# Reviewing a minibinder against a DUF1579 family protein

The surface this binder covers belongs to a DUF1579 family protein from Burkholderiales. It consists of β-strands and their connecting loops, and mixes aromatic and aliphatic side chains with polar and charged ones.

Target sequence: MMEANAAKFEKPGTEHRALDIFEGKWITHGTIHAVGGEKAAEMHAVDQYEWLPGGFFMVHHVDARMDGVPAQSIEVIGYDAGRGCYVTRSYDDKGSSAEFTARLEGDNWEIDGEPMRFRGAFKDNAATLSGTWEQLGDGGKWTPWIDIELRKVT

The starting binder has 66 residues and three helices: KKLSKEQLKALKEARKAFFSFLRAFRKAKKNADPDDPEDQEELEALAAQLLDPMGDMFFRAIKSLQ

Modelled complex:
Amino acid sequence: MMEANAAKFEKPGTEHRALDIFEGKWITHGTIHAVGGEKAAEMHAVDQYEWLPGGFFMVHHVDARMDGVPAQSIEVIGYDAGRGCYVTRSYDDKGSSAEFTARLEGDNWEIDGEPMRFRGAFKDNAATLSGTWEQLGDGGKWTPWIDIELRKVT
Amino acid sequence: KKLSKEQLKALKEARKAFFSFLRAFRKAKKNADPDDPEDQEELEALAAQLLDPMGDMFFRAIKSLQ
């Protein structure tokens, strides 16, 4: 049995403060790649990131529409010093939840999980975040599923 | 961890199902009377079905495939 981590009273560090790049409201456009001869689906969202008081967790609110169908979720982003990475946990409007790990290295924001992963980067002095959600497919190959671009409004 | 062949097949089928439901939703929305409550109930049911394949792909893979 592994020893449980003790609660700590610490200030937020460099890795927490690095999440400041997200803080604010973003307007998002995306394309969900079609399968076969189907028409691709369009996604539009408002993505809003705000600090939970204390400065340890960033809360990400997603208000999305996929061809007009609403989809809502939250994502909580924290830093796990023992693993040396960010850990994200998301909850959606259908009662589903998921955990991912993530890295912010330079301008690159990468979210890891199976069967989905995100590969993206900040651009334009952090005013744009562009990337692709990829899905694990046949032969262990990652294939594009959703291309997105977030543009910061304030 | 690597996904099994069965898990990979399930993800592929979820993606196909998403687009199948999307086709039905687009058709129903085009033909719907905004003042007819039965039409609006059908649109809501189809919209809910669109999110199930997304859940399998984003949020449910670990839970539903274990």

All structures and effects on binding described here come from computation, not from measurement. Each step changes the reference, meaning the best design so far. The first reference is the starting binder, which the modelling cannot place reliably on the target.

## Step 1: F18L

F18L, in helix 1, is predicted to weaken binding. Leucine keeps the position hydrophobic but gives up the aromatic ring. Neither version has a dependable pose, so no particular contact explains the loss.

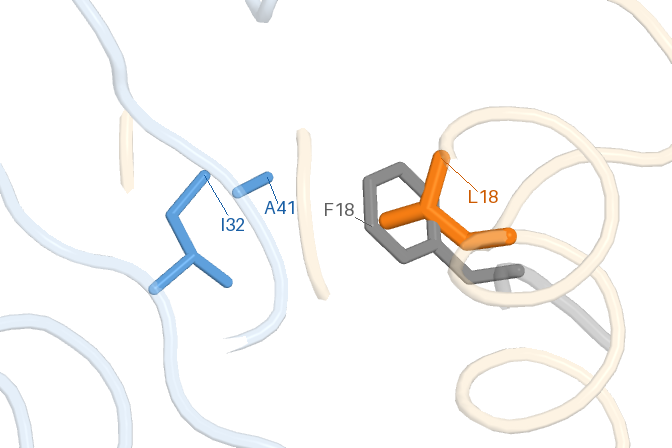
F18L near target I32 and A41, with the old side chain gray, the new one orange and target residues blue. Only one of the repeated predictions is pictured each time, with dashes for its possible hydrogen bonds; the text goes by what most predictions agree on, which may be fewer bonds.

## Step 2: R15I and F58E

R15I in helix 1 and F58E in helix 3 are together expected to reduce affinity. One removes a positive charge, and the other replaces a ring with an acid. The placement stays uncertain, and their effects cannot be separated.

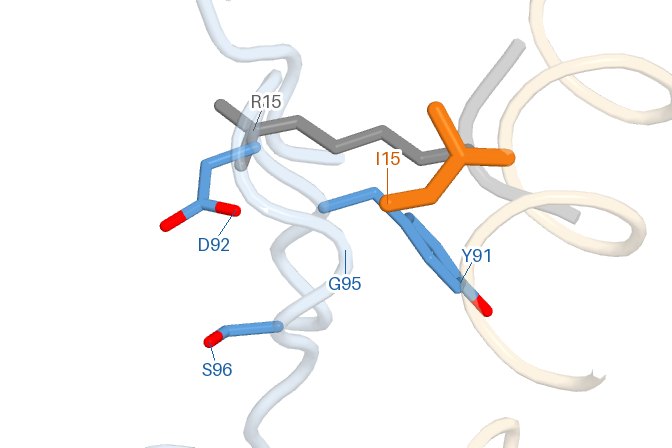
R15I near target Y91, D92 and S96, with the old binder laid onto the new pose.

## Step 3: R26G, L51M and F58M

Combining R26G, L51M and F58M is predicted to destabilize the complex. Glycine tends to loosen a helix and may do so in helix 1, while the methionines keep loop position 51 and helix 3 position 58 nonpolar. There is still no reliable pose to test this against.

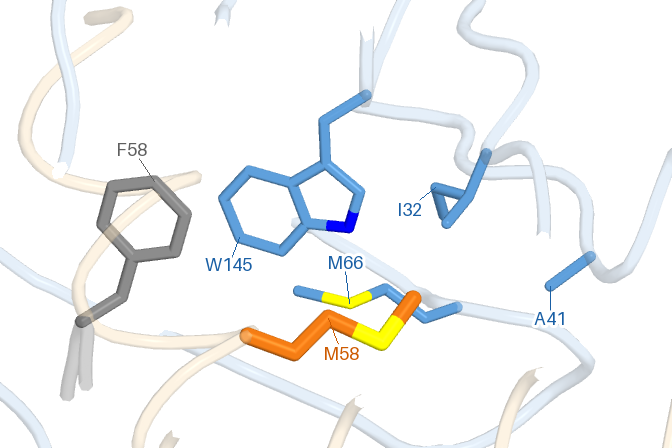
F58M near target I32, M66 and W145, with the old binder laid onto the new pose.

## Step 4: L3E and F58M

With L3E and F58M, predicted affinity is essentially unchanged, and the reference stays. An acid in the N-terminal loop and a methionine in helix 3 leave the binding mode unresolved, so this says little about what either position tolerates in a well-formed interface.

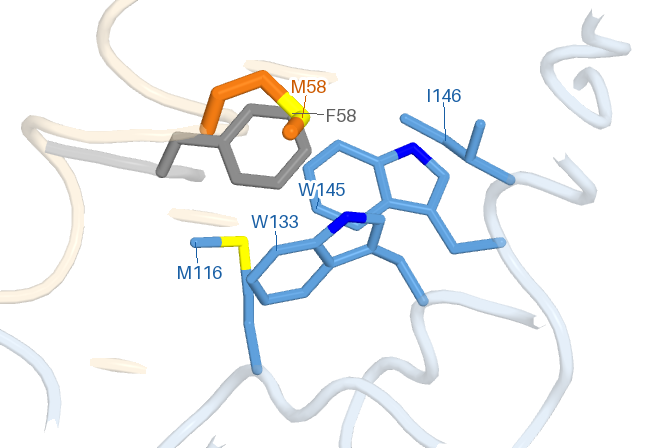
F58M beside target M116, W133, W145 and I146.

## Step 5: L8R, K16Q and K29S

L8R, K16Q and K29S, all in helix 1, are predicted to weaken binding. A hydrophobic side chain becomes charged and two lysines become neutral. The binder again finds no definite position, leaving the cause unknown.

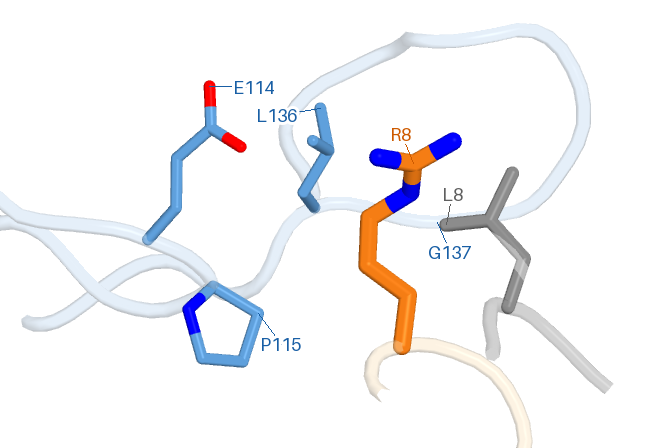
L8R near target E114, P115, L136 and G137.

## Step 6: L51Q

L51Q is expected to enhance affinity and is carried forward. The glutamine, in the loop before helix 3, has no persistent contact with the target, so direct interactions do not explain the gain. A polar side chain may simply suit this loop better than leucine or the way it lies against the target.

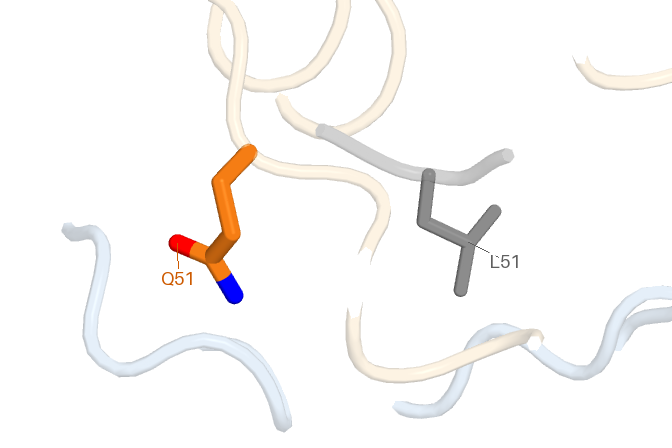
L51Q, with the old binder laid onto the new pose and no target residue near enough to draw.

## Step 7: F25Y, L50V and M54F

F25Y, L50V and M54F are predicted to stabilize the complex greatly, and all enter the reference. In the binder's loop, M54 meets only target W145, whereas F54 lies against M66, W145 and I146. V50 reaches target V69, where L50 has no lasting partner. In helix 1, Y25 keeps the phenylalanine's contact with target V69 but not with G68.

Binder Q51 now also touches target V69 and K94 and hydrogen-bonds to the P70 backbone. A rigid ring filling a hydrophobic patch is a plausible source of the gain, but no change is tested alone.

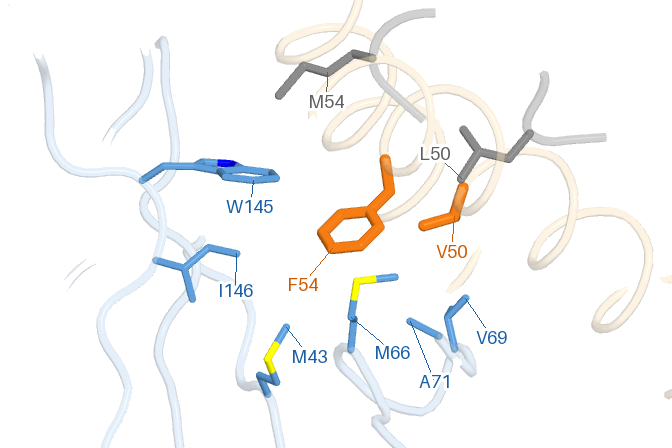
M54F and L50V among target M66, V69, W145 and I146, with the old binder laid onto the new pose.

## Step 8: F18R and F19G

F18R with F19G is expected to reduce affinity sharply. In the reference, these helix 1 rings cover a broad area: F18 rests on target I32 and M66, and F19 on I32, H33, A34, E38 and A40. The variant loses its defined pose, probably because a charge suits the nonpolar patch poorly and glycine leaves nothing to cover it.

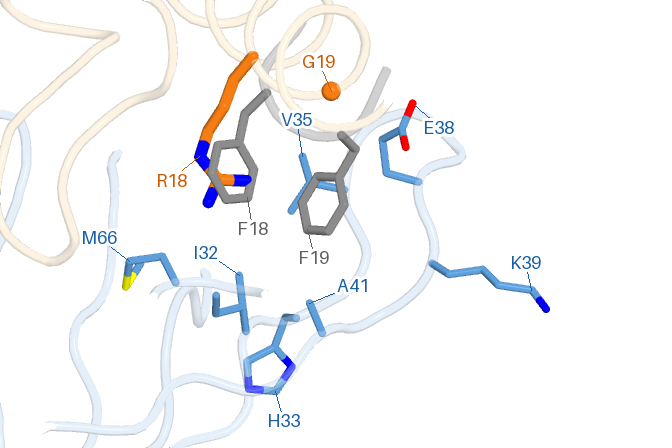
F18R and F19G near target I32, H33, E38 and M66.

## Step 9: F58T and I62Q

The helix 3 pair F58T and I62Q is predicted to weaken binding. F58 lies against target W133 and W145, while the smaller threonine only grazes P115. Q62 loses the isoleucine's light touch on that proline.

Elsewhere, binder R15 loses its hydrogen bond to the target H33 backbone, and binder D52 approaches the like-charged target D92. A new hydrogen bond from the binder's V50 backbone to target K94 apparently cannot offset the lost nonpolar contact.

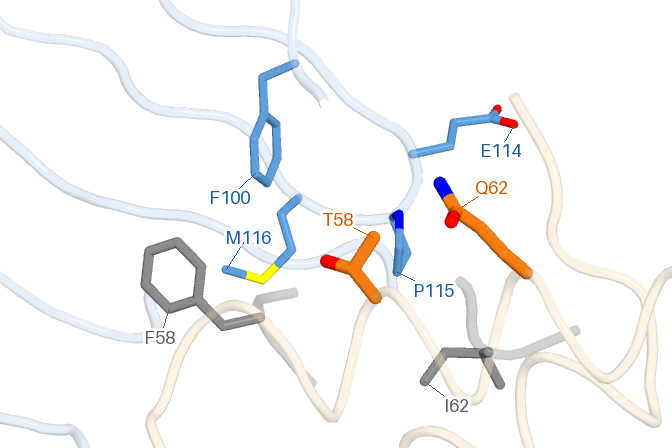
F58T and I62Q near target F100, P115 and M116, with the old binder laid onto the new pose.

## Step 10: L3A and Y25I

L3A and Y25I are predicted to destabilize the complex substantially. In the N-terminal loop, A3 keeps target P115, gives up L136 and gains contact with E114, including a backbone hydrogen bond. I25 leaves target V69 and only brushes D67.

The binder shifts, and its R15 and Q51 lose hydrogen bonds to the backbones of target P144 and P70. The smaller side chains may anchor it less well, though neither can be singled out.

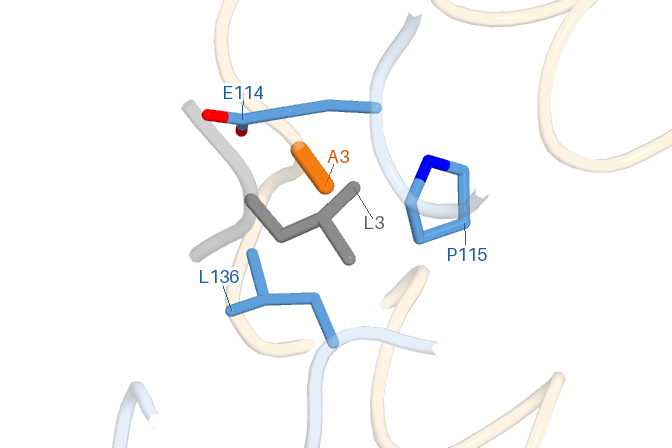
L3A beside target E114, P115 and L136.

## Step 11: K2R, K29V and F58R

K2R, K29V and F58R are expected to lower affinity by a large margin. Neither K2 in the N-terminal loop nor K29 in helix 1 engages the target consistently, but F58 sits against target W133 and W145. The variant has no reliable pose. Putting a charge into that hydrophobic site is the likeliest cause, although it is not isolated.

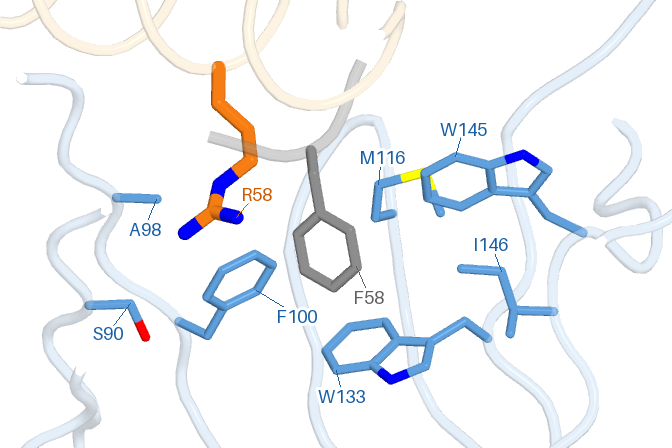
F58R near target M116, W133 and W145, with the variant laid onto the earlier design's pose.

## Step 12: F59S and S64D

F59S and S64D are predicted to strengthen binding, and both join the reference. F59, in helix 3, lies against target S73, S90, D92 and S96, a polar group that seems a poor match for a phenyl ring. S59 only skims target E114 and P115. Position 64, near the C-terminus, has no stable target contact in either form.

Binder F18 and F19 now reach target W145, and the V50 backbone hydrogen-bonds to target K94, while binder Q51 lets go of target V69 and P70. Removing the ring may let the binder settle better, but the aspartate could also contribute.

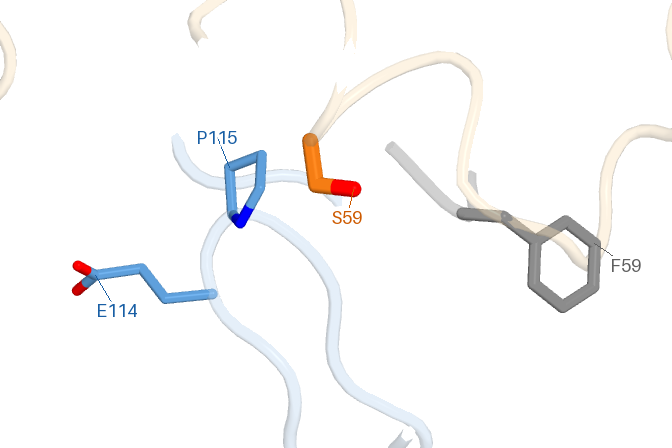
F59S near target E114 and P115, with the old binder laid onto the new pose.

## Step 13: L11F and Y25H

L11F and Y25H, both in helix 1, are predicted to weaken binding markedly. F11 meets the same target residues as leucine, P115 and Q135. H25 keeps target V69 but loses the tyrosine's packing against G68 and hydrogen bond to its backbone.

Binder L8 also leaves target G137 and D138, and binder F19 leaves E38. Either the shorter reach at 25 or the added bulk at 11 could unseat the helix.

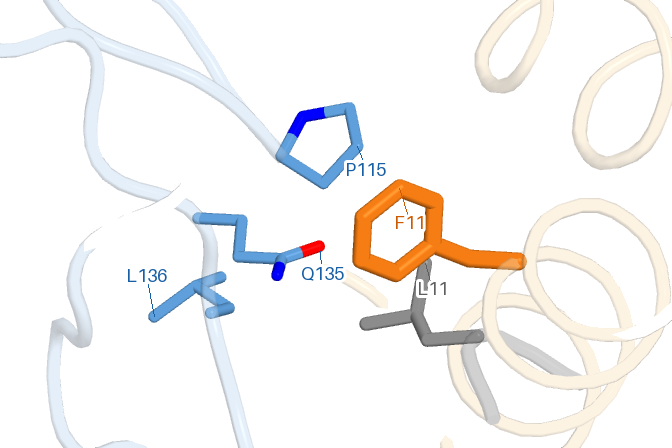
L11F beside target P115, Q135 and L136.

## Step 14: I62N

I62N alone is expected to reduce affinity. The isoleucine in helix 3 rests on target P115, and asparagine finds no lasting partner. Binder F54 also loses target M43, and binder D56 its hydrogen bond to target S96. As with glutamine in step 9, an amide seems a poor substitute for a hydrocarbon against the proline ring.

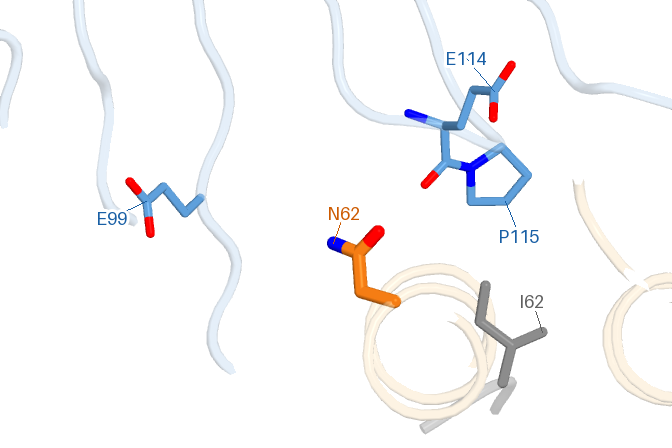
I62N near target E99, E114 and P115, with the old binder laid onto the new pose.

## Step 15: P53A and I62N

P53A together with I62N is predicted to destabilize the complex. Binder P53 nestles against target M66, W145 and I146, and its backbone hydrogen-bonds to W145. Alanine keeps none of this, while N62 trades target P115 for E114.

The pose moves, restoring binder Q51's contacts with target V69 and P70 but breaking the bond between binder V50 and target K94. Proline probably both shapes the loop and supplies packing, but I62N is already unfavorable alone, so the cost of P53A is uncertain.

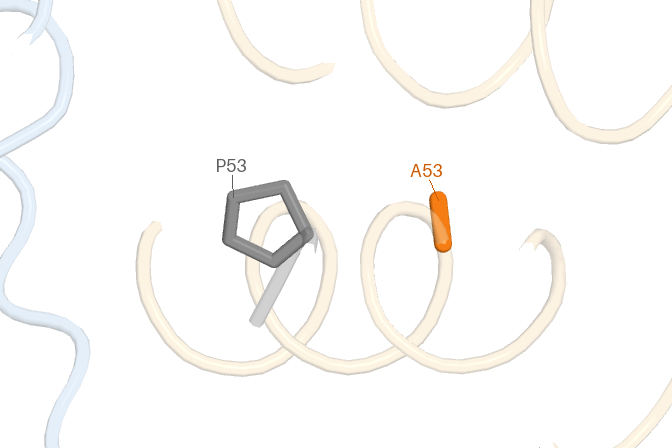
P53A, with the old binder laid onto the new pose and no target residue near enough to draw.

## Step 16: A48K

A48K, in helix 2, is predicted to weaken binding. Alanine makes only glancing contact with target K94, and lysine brings a second positive charge close to it. The binder shifts, its V50 backbone loses the hydrogen bond to K94, and its D52 leaves target D92. Repulsion is the likely cause, and fresh contacts from binder Q51 and F54 do not appear to compensate.

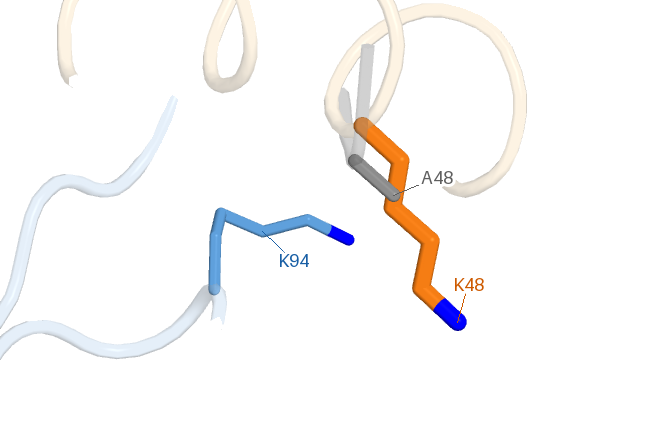
A48K beside target K94.

## The final design

The best design is the reference from step 12, carrying F25Y, L50V, L51Q, M54F, F59S and S64D. It has a confidently modelled interface and is predicted to bind far more strongly than the starting binder.

Final sequence: KKLSKEQLKALKEARKAFFSFLRAYRKAKKNADPDDPEDQEELEALAAQVQDPFGDMFSRAIKDLQ

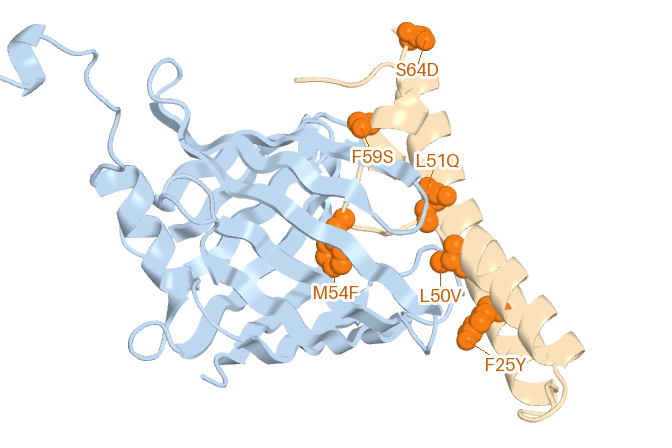
The whole final complex, with the target pale blue, the binder pale orange and side chains that differ from the start as orange spheres.

## What this target wants from a binder

The predictions favor a hydrophobic core around target W145, extending to I32, M43, M66, M116, W133 and I146. The binder covers it with phenylalanines at 18, 19, 54 and 58, along with P53 and M57. At the edges, they favor tyrosine at 25 against target G68 and V69, valine at 50 against V69, and aliphatic L11 and I62 against P115. Most of these preferences rest on grouped changes, with position 62 tested alone.

Polar contacts ring the modelled core. Binder R15 hydrogen-bonds to target H33 and Q135, and binder D56 and R60 to target S96. Binder R23, R26 and D52 form salt bridges with target E38, D67 and K94, respectively, although D52 also lies near the acidic D92 and D93. These pairings are not tested individually.

The predictions also favor glutamine over leucine at binder position 51 and, alongside D64, a small polar residue at 59. They argue against charged or much smaller replacements for the core rings, an amide at 62, and a positive charge at 48 facing target K94.